Interviewer: The target is an ABM domain-containing protein, with this sequence: MHEITLIVKYFIKDDMLNEFLAVLKNNGFPEVVQSENGCIEYNYFVPAFGKENVVVLIEKWESEKLQKEHLNTPHMQKMKTFKDSFVEKTTVEIF

The starting design is a 65-residue minibinder: MSEEEKYKKKAEEQLKEYIEEYKKLKKEGASEKKIKKVKIYVKIIKYLIEAGLYGGVEEYLKLKK

Here is the predicted structure of the unmutated complex.
Amino acid sequence: MHEITLIVKYFIKDDMLNEFLAVLKNNGFPEVVQSENGCIEYNYFVPAFGKENVVVLIEKWESEKLQKEHLNTPHMQKMKTFKDSFVEKTTVEIF
Amino acid sequence: MSEEEKYKKKAEEQLKEYIEEYKKLKKEGASEKKIKKVKIYVKIIKYLIEAGLYGGVEEYLKLKK
Repeated sequence: MHEITLIVKYFIKDDMLNEFLAVLKNNGFPEVVQSENGCIEYNYFVPAFGKENVVVLIEKWESEKLQKEHLNTPHMQKMKTFKDSFVEKTTVEIF
Repeated sequence: MSEEEKYKKKAEEQLKEYIEEYKKLKKEGASEKKIKKVKIYVKIIKYLIEAGLYGGVEEYLKLKK
């Protein structure tokens, strides 16, 4: 089994960056994911200086199987219910 | 120099350092696992720079410990 790394970019709707981050925090992100079996890394990176309304999430998992199980957790299912209110576009690259 | 420009320059220097480490490890015939690890760092640093998240490069590198 191979560790995998994901780079996720959330392109945020105009003026919604802070609200997105607040909703994530209120729902226990990133800590609730960091506690999952197989989670090696789950960290958000936000612009301090950039003009883009984007959040980068870097994930690392012990295996593809464990990353897929992560997607089925109750907290990820809940995140899907609010994500589209804040996020215009999501891109994912897997290594 | 602006704060943003300082972070950009530092991020680009860190990228250069990791690219050189990657080249050095390949030339020395280091293990595939060690080479792959550095290659992933290079890709992540590049993605953060492309996204304009220059301060994130240093933050990410602290987390890799």

Where do they meet?

Designer: Mostly on the target's strands, where Ile7, Phe45, Val56, Ile58 and Phe95 offer a hydrophobic surface alongside charged Lys9, Glu41 and Glu93. The binder's second and third helices cover these strands, while its first helix meets Phe49 in a target loop. All structures and outcomes here are computed predictions, untested by experiment.

Interviewer: Should the first mutation, G55P, be considered a gain-of-binding variant?

Designer: No, it is predicted to lose binding. The binder's Gly55, at the start of helix 3, has no stable target contact, and with proline the binder cannot be placed reliably. The contacts don't show why. The starting design remains the parent sequence, the best so far, on which each round builds.

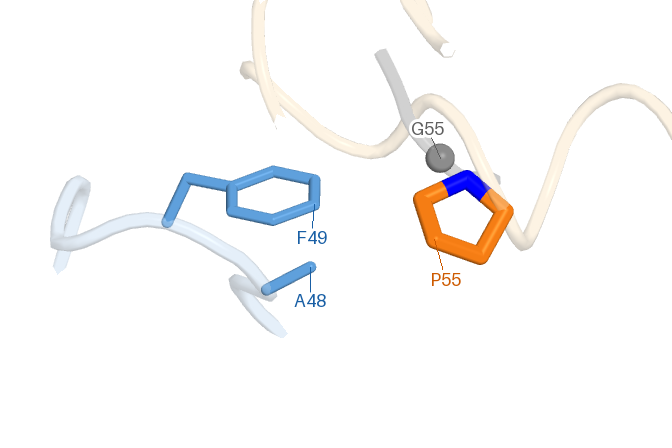
G55P near target Ala48 and Phe49, with the old side chain gray, the new one orange and target residues blue. Throughout, dashed lines are the polar contacts of just the one model drawn; the description keeps to bonds found in a majority of the models.

Interviewer: Could I40L/Y60I weaken the interaction with the target?

Designer: Yes, weakening is predicted. In the parent, binder Ile40 rests on target Thr5, and binder Tyr60 on target Phe45 and Ile58. The variant has no dependable pose, and either mutation could be responsible.

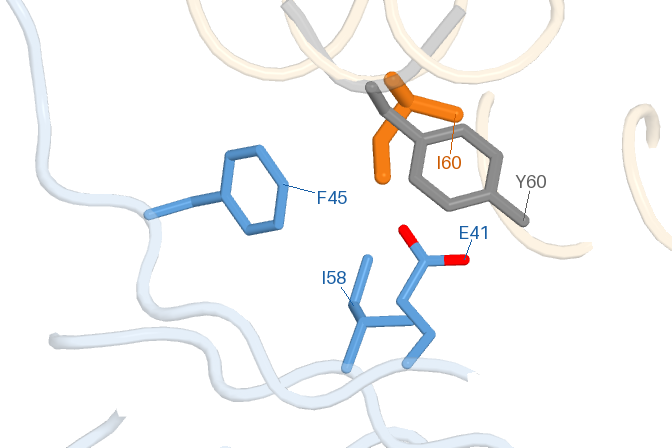
Y60I with target Glu41, Phe45 and Ile58.

Interviewer: I'm worried K39F might wreck binding. Should I be?

Designer: No, it is expected to enhance it. Lys39 in binder helix 2 has no lasting partner, whereas phenylalanine lies against target Phe95, plausibly extending the hydrophobic interface. Binder Tyr60 also gains a hydrogen bond to target Glu41. K39F joins the parent sequence.

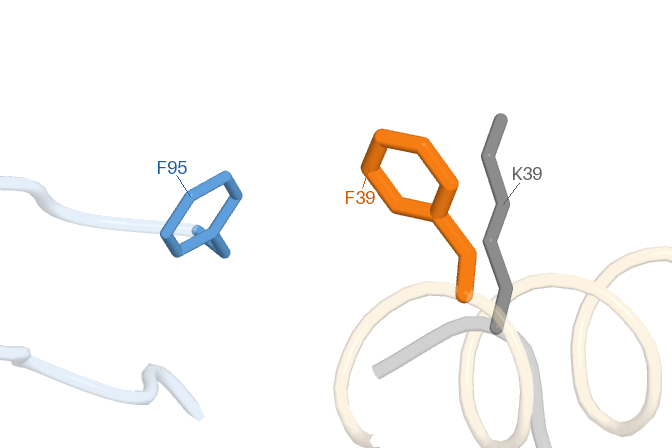
K39F beside target Phe95.

Interviewer: Does E4I count as a gain of binding?

Designer: No, modelled binding drops. Both glutamate and isoleucine at this helix 1 position touch target Phe49, so the contacts leave the loss unexplained. A greasier side chain beside an aromatic ring is no guarantee of improvement.

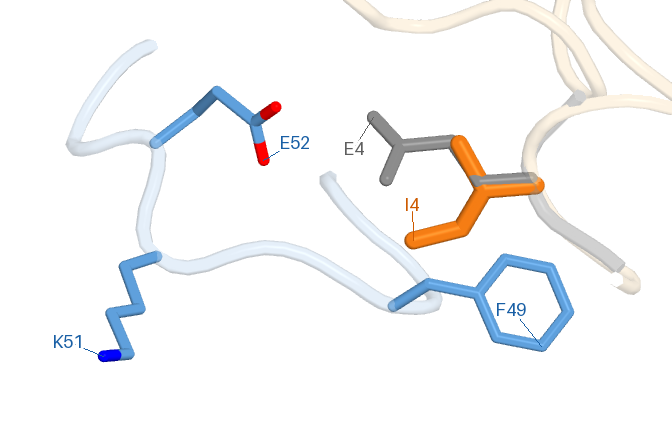
E4I with target Phe49, Lys51 and Glu52.

Interviewer: Could Y47K weaken the interaction?

Designer: Unlikely; it is predicted to stay similar. Tyr47 in binder helix 2 contacts target Ile7, Lys9 and Glu93, hydrogen bonding to the glutamate. Lysine keeps Ile7, loses Lys9 and forms a salt bridge with Glu93, apparently an even trade. The parent sequence keeps tyrosine.

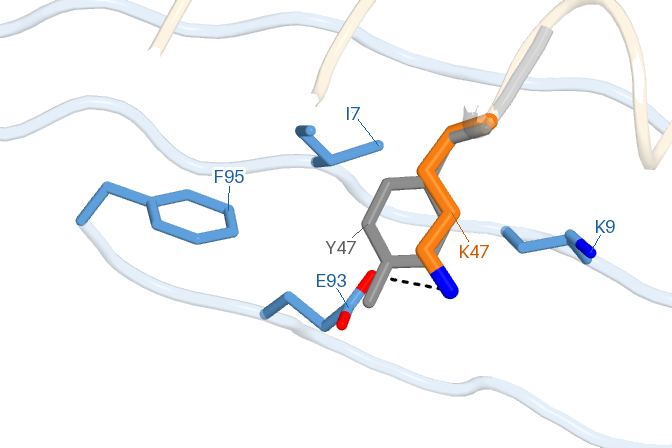
Y47K among target Ile7, Lys9, Glu93 and Phe95.

Interviewer: Should I worry that E59I might wreck binding?

Designer: Yes, binding is predicted to worsen. Glu59 in binder helix 3 leans on target Phe45, and so does isoleucine. That unchanged contact offers no explanation, and the parent stays as it is.

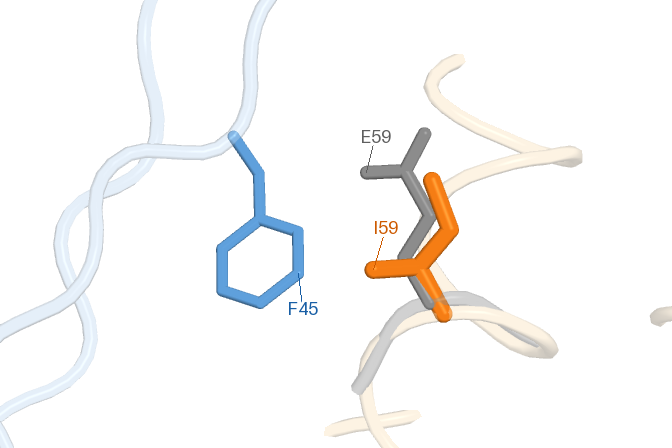
E59I beside target Phe45.

Interviewer: Should I40R be considered a gain-of-binding variant?

Designer: No, the predicted loss is large. Ile40 in binder helix 2 now touches both Thr5 and Phe95 of the target, and arginine leaves the binder without a trustworthy placement. A long, charged side chain probably fits poorly against this largely nonpolar patch.

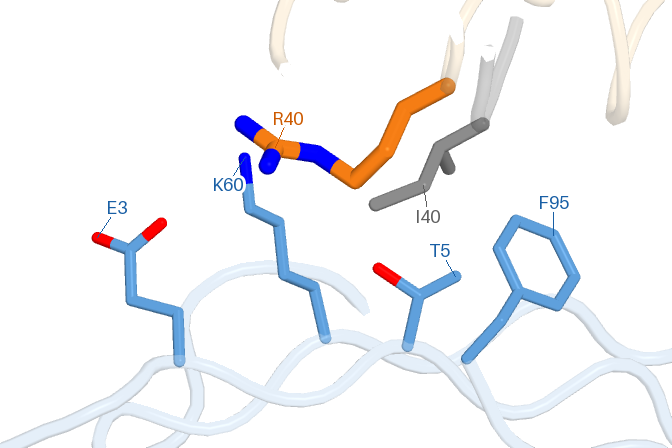
I40R with target Glu3, Thr5, Lys60 and Phe95.

Interviewer: Might K64Q weaken the interaction?

Designer: Unlikely; it is predicted to strengthen it. Lys64 in binder helix 3 forms a salt bridge with target Glu41 but also sits near the positive target Lys60. Neutral glutamine hydrogen bonds to Glu41, presumably keeping a partner while relieving repulsion. Although binder Tyr60 loses its own hydrogen bond to that glutamate, K64Q is carried forward.

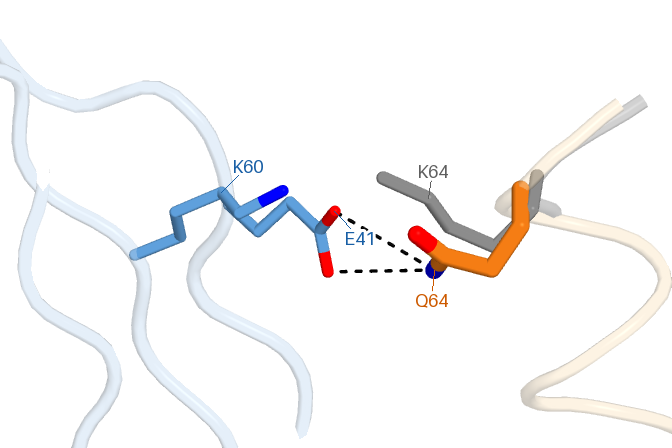
K64Q with target Glu41 and Lys60.

Interviewer: I'm worried E3D/A51M might wreck binding. Should I be?

Designer: Yes, computed binding is far worse. Binder position 3 keeps its contact with target Phe49. Ala51 in binder helix 2 only grazes target Glu52, Val54 and Val56, while methionine presses on both valines and target Lys9. Crowding is possible, but this round cannot separate that from the effect of the shorter aspartate.

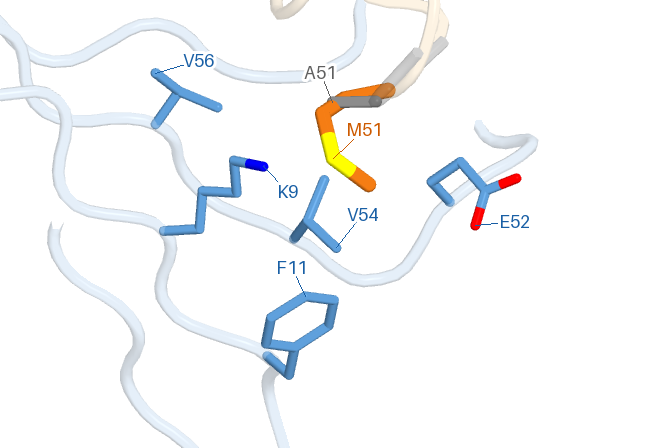
A51M among target Lys9, Glu52, Val54 and Val56.

Interviewer: Is Y47P a gain-of-binding variant?

Designer: No, it loses heavily in the prediction. Binder Tyr47 covers target Ile7 and Lys9, but proline reaches only Ile7, and binder Phe39 and Ile40 both come away from target Phe95. Proline cannot donate a backbone hydrogen bond, so it may distort helix 2.

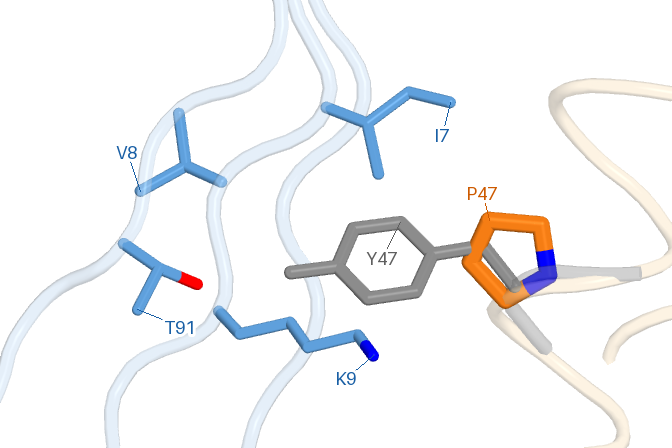
Y47P with target Ile7, Val8, Lys9 and Thr91.

Interviewer: Could A51R weaken the interaction?

Designer: Yes, it is expected to weaken it severely. Binder Ala51 just brushes target Glu52, Val54 and Val56, and with arginine no convincing pose emerges. Together with the methionine variant, this suggests there is little room here.

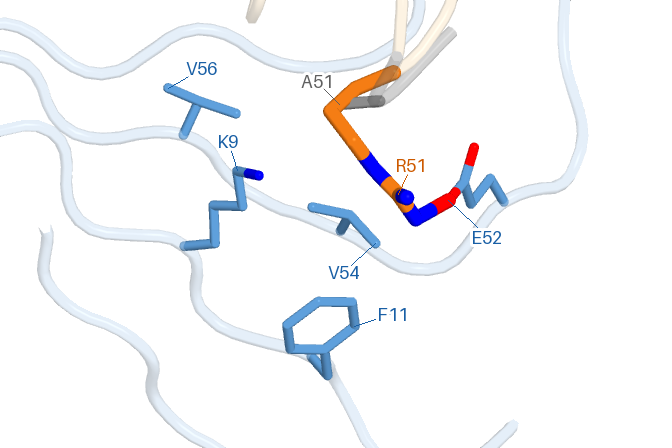
A51R among target Lys9, Glu52, Val54 and Val56.

Interviewer: Is there reason to fear that G56M wrecks binding?

Designer: Yes, binding is predicted to worsen sharply. Gly56 in binder helix 3 hardly reaches target Phe45, while methionine lies against it. Binder Leu63 also gains contact with that ring, and binder Glu59 loses it. The added bulk may change how the helix sits.

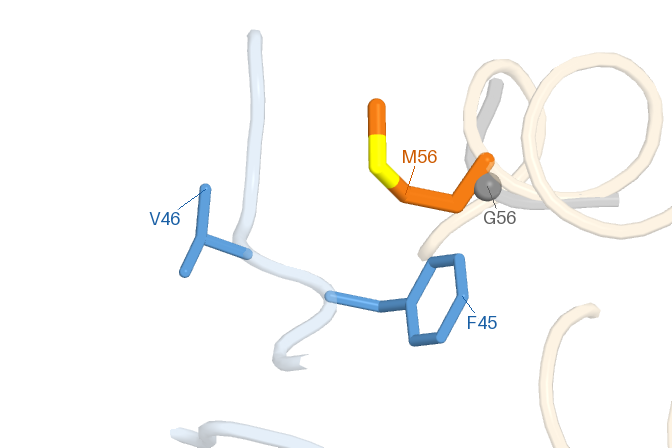
G56M beside target Phe45 and Val46.

Interviewer: Should L48Y be considered a gain of binding?

Designer: No, modelled binding falls a long way. Leu48 in binder helix 2 nestles against target Phe45 and Val56, and with tyrosine the binder's placement becomes uncertain. A rigid ring is probably too large for the space leucine fills.

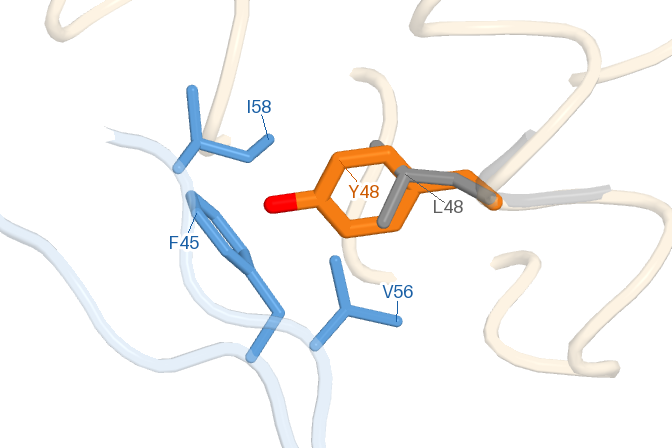
L48Y overlaid on the parent's pose, with target Phe45, Val56 and Ile58.

Interviewer: Could Y7F/Y47E weaken the interaction?

Designer: Unlikely; the prediction is stronger binding. Phe7 in binder helix 1 meets target Phe49 just as tyrosine does. Binder Glu47 keeps the contacts with target Ile7 and Lys9 and adds a salt bridge to that lysine, though it lies near the negative target Glu93. Salt bridges also appear from binder Lys43 to target Glu93 and from binder Glu50 to target Lys9. This charge pairing may explain the gain, but neither mutation is tested alone. Both enter the parent sequence.

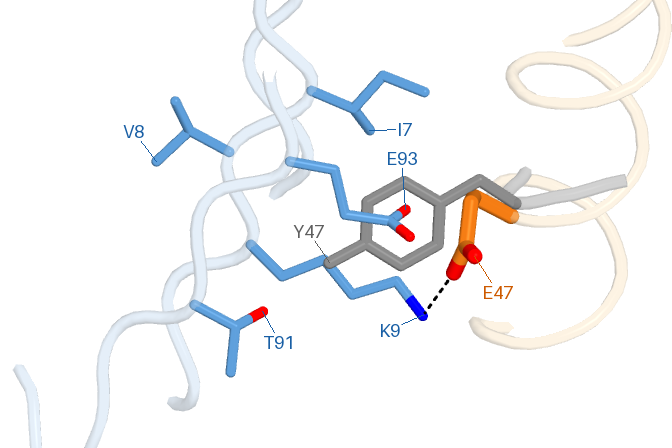
Y47E with target Ile7, Lys9 and Glu93.

Interviewer: I'm worried L48R/Y60F might wreck binding. Should I be?

Designer: Yes, predicted binding is much worse. Binder Leu48 contacts target Phe45 and Val56, binder Tyr60 shares that phenylalanine, and the variant has no reliable pose. Burying arginine's charge is a plausible cause, though losing the tyrosine hydroxyl could contribute.

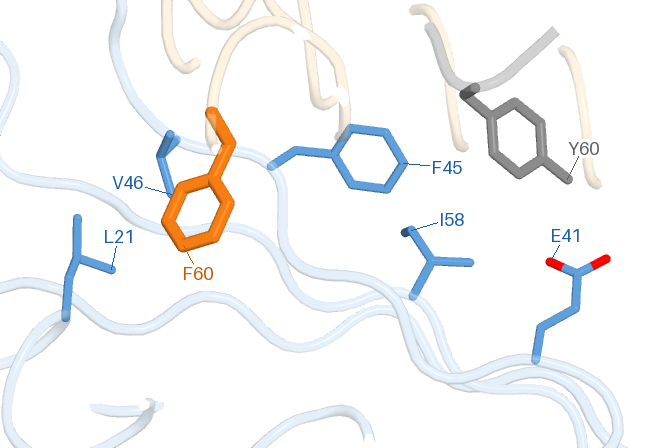
Y60F overlaid on the parent's pose, with target Glu41, Phe45 and Ile58.

Interviewer: Does E3S qualify as a gain-of-binding variant?

Designer: No, a large loss is predicted. Glu3 in binder helix 1 lies along target Phe49, and with serine the binder is no longer placed with confidence. Serine may be too short to cover the ring, which would also fit the variant containing aspartate here.

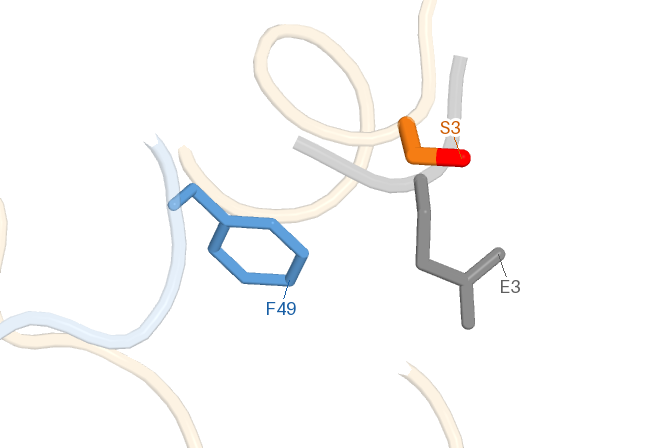
E3S overlaid on the parent's pose, beside target Phe49.

Interviewer: Might L48W weaken the interaction?

Designer: Yes, greatly, according to the prediction. Binder Leu48's fit against target Phe45 and Val56 gives way to an uncertain pose. Tryptophan is hydrophobic, so size and shape seem to matter, as they may for tyrosine and arginine.

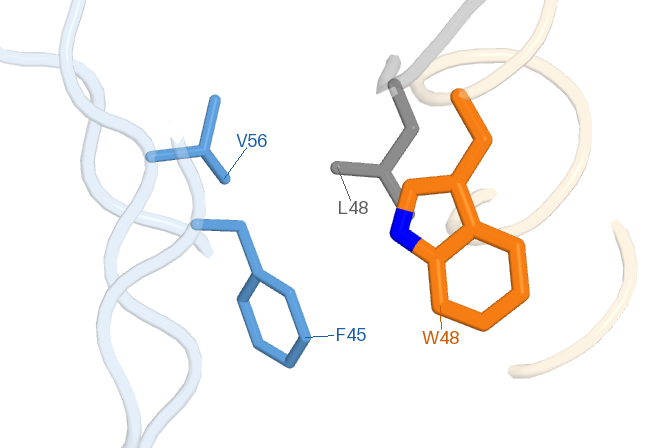
L48W with target Phe45 and Val56.

Interviewer: Should I be worried about I44M wrecking binding?

Designer: Yes, computed binding worsens substantially. Ile44 in binder helix 2 sits on target Ile7 and Ile58. Methionine keeps both and adds target Thr5, but the binder shifts and its Glu59 leaves target Phe45. The longer side chain seems to gain a contact at the expense of the overall fit.

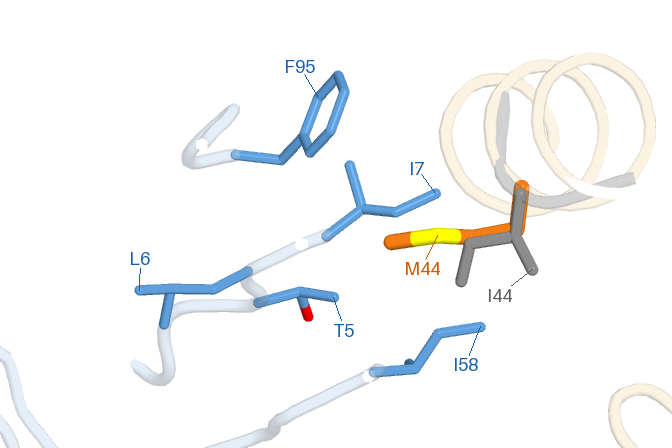
I44M among target Thr5, Ile7 and Ile58.

Interviewer: Should G55P/E59I be considered a gain-of-binding variant?

Designer: Yes, it is predicted to gain binding. Where glycine has no steady partner, binder Pro55 rests on target Ala48 and Phe49, while binder Ile59 retains the contact with target Phe45. Binder Glu4 also reaches target Lys51, and binder Leu53 reaches target Glu52. Each mutation fares worse alone in an earlier parent, so they may depend on each other or on the changes adopted in between. Both are kept.

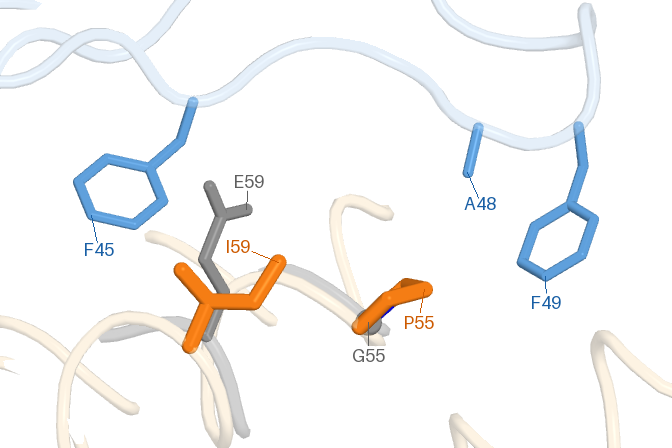
G55P/E59I with target Phe45, Ala48 and Phe49.

Interviewer: Which design comes out best overall?

Designer: The one carrying Y7F/K39F/Y47E/G55P/E59I/K64Q. It is predicted to bind far better than the start, with a confidently modelled interface.

Its sequence is: MSEEEKFKKKAEEQLKEYIEEYKKLKKEGASEKKIKKVFIYVKIIKELIEAGLYPGVEIYLKLQK

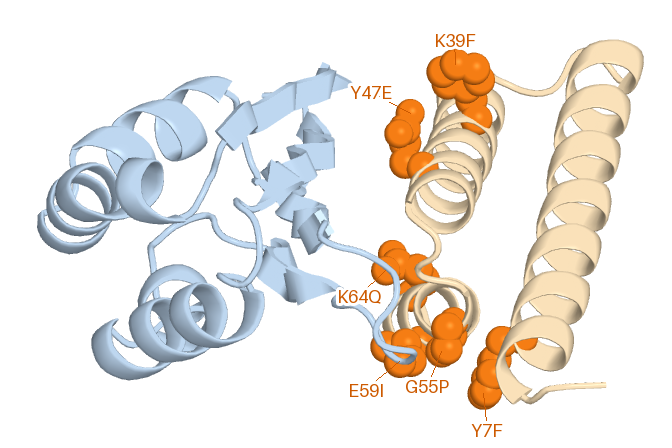
The whole final complex, with the target pale blue, the binder pale orange and side chains that differ from the start as orange spheres.

Interviewer: So what does this target want from a binder?

Designer: The predictions favor a closely fitted hydrophobic center: binder Ile44 on target Ile7 and Ile58, binder Leu48 on target Phe45 and Val56, and binder Leu53, Ile59 and Tyr60 around that same phenylalanine. Binder Phe39 and Ile40 extend the nonpolar cover to target Phe95. At the target's Phe49 loop, they favor glutamates at binder positions 3 and 4, with an aromatic ring retained at 7. Binder Pro55 meets this loop too, but is favored only in the design that also has Ile59.

Around the edges, they favor matched polar partners: binder Glu47 and Glu50 for target Lys9, binder Lys43 for target Glu93, and a neutral binder Gln64 where target Glu41 and Lys60 are both close.

In the binder, they argue against larger residues at 48, bulk at Ala51 or Gly56, methionine at 44, arginine at 40, proline at 47 and a short side chain at 3. Extra contacts appear to help only when the rest of the binder stays well seated.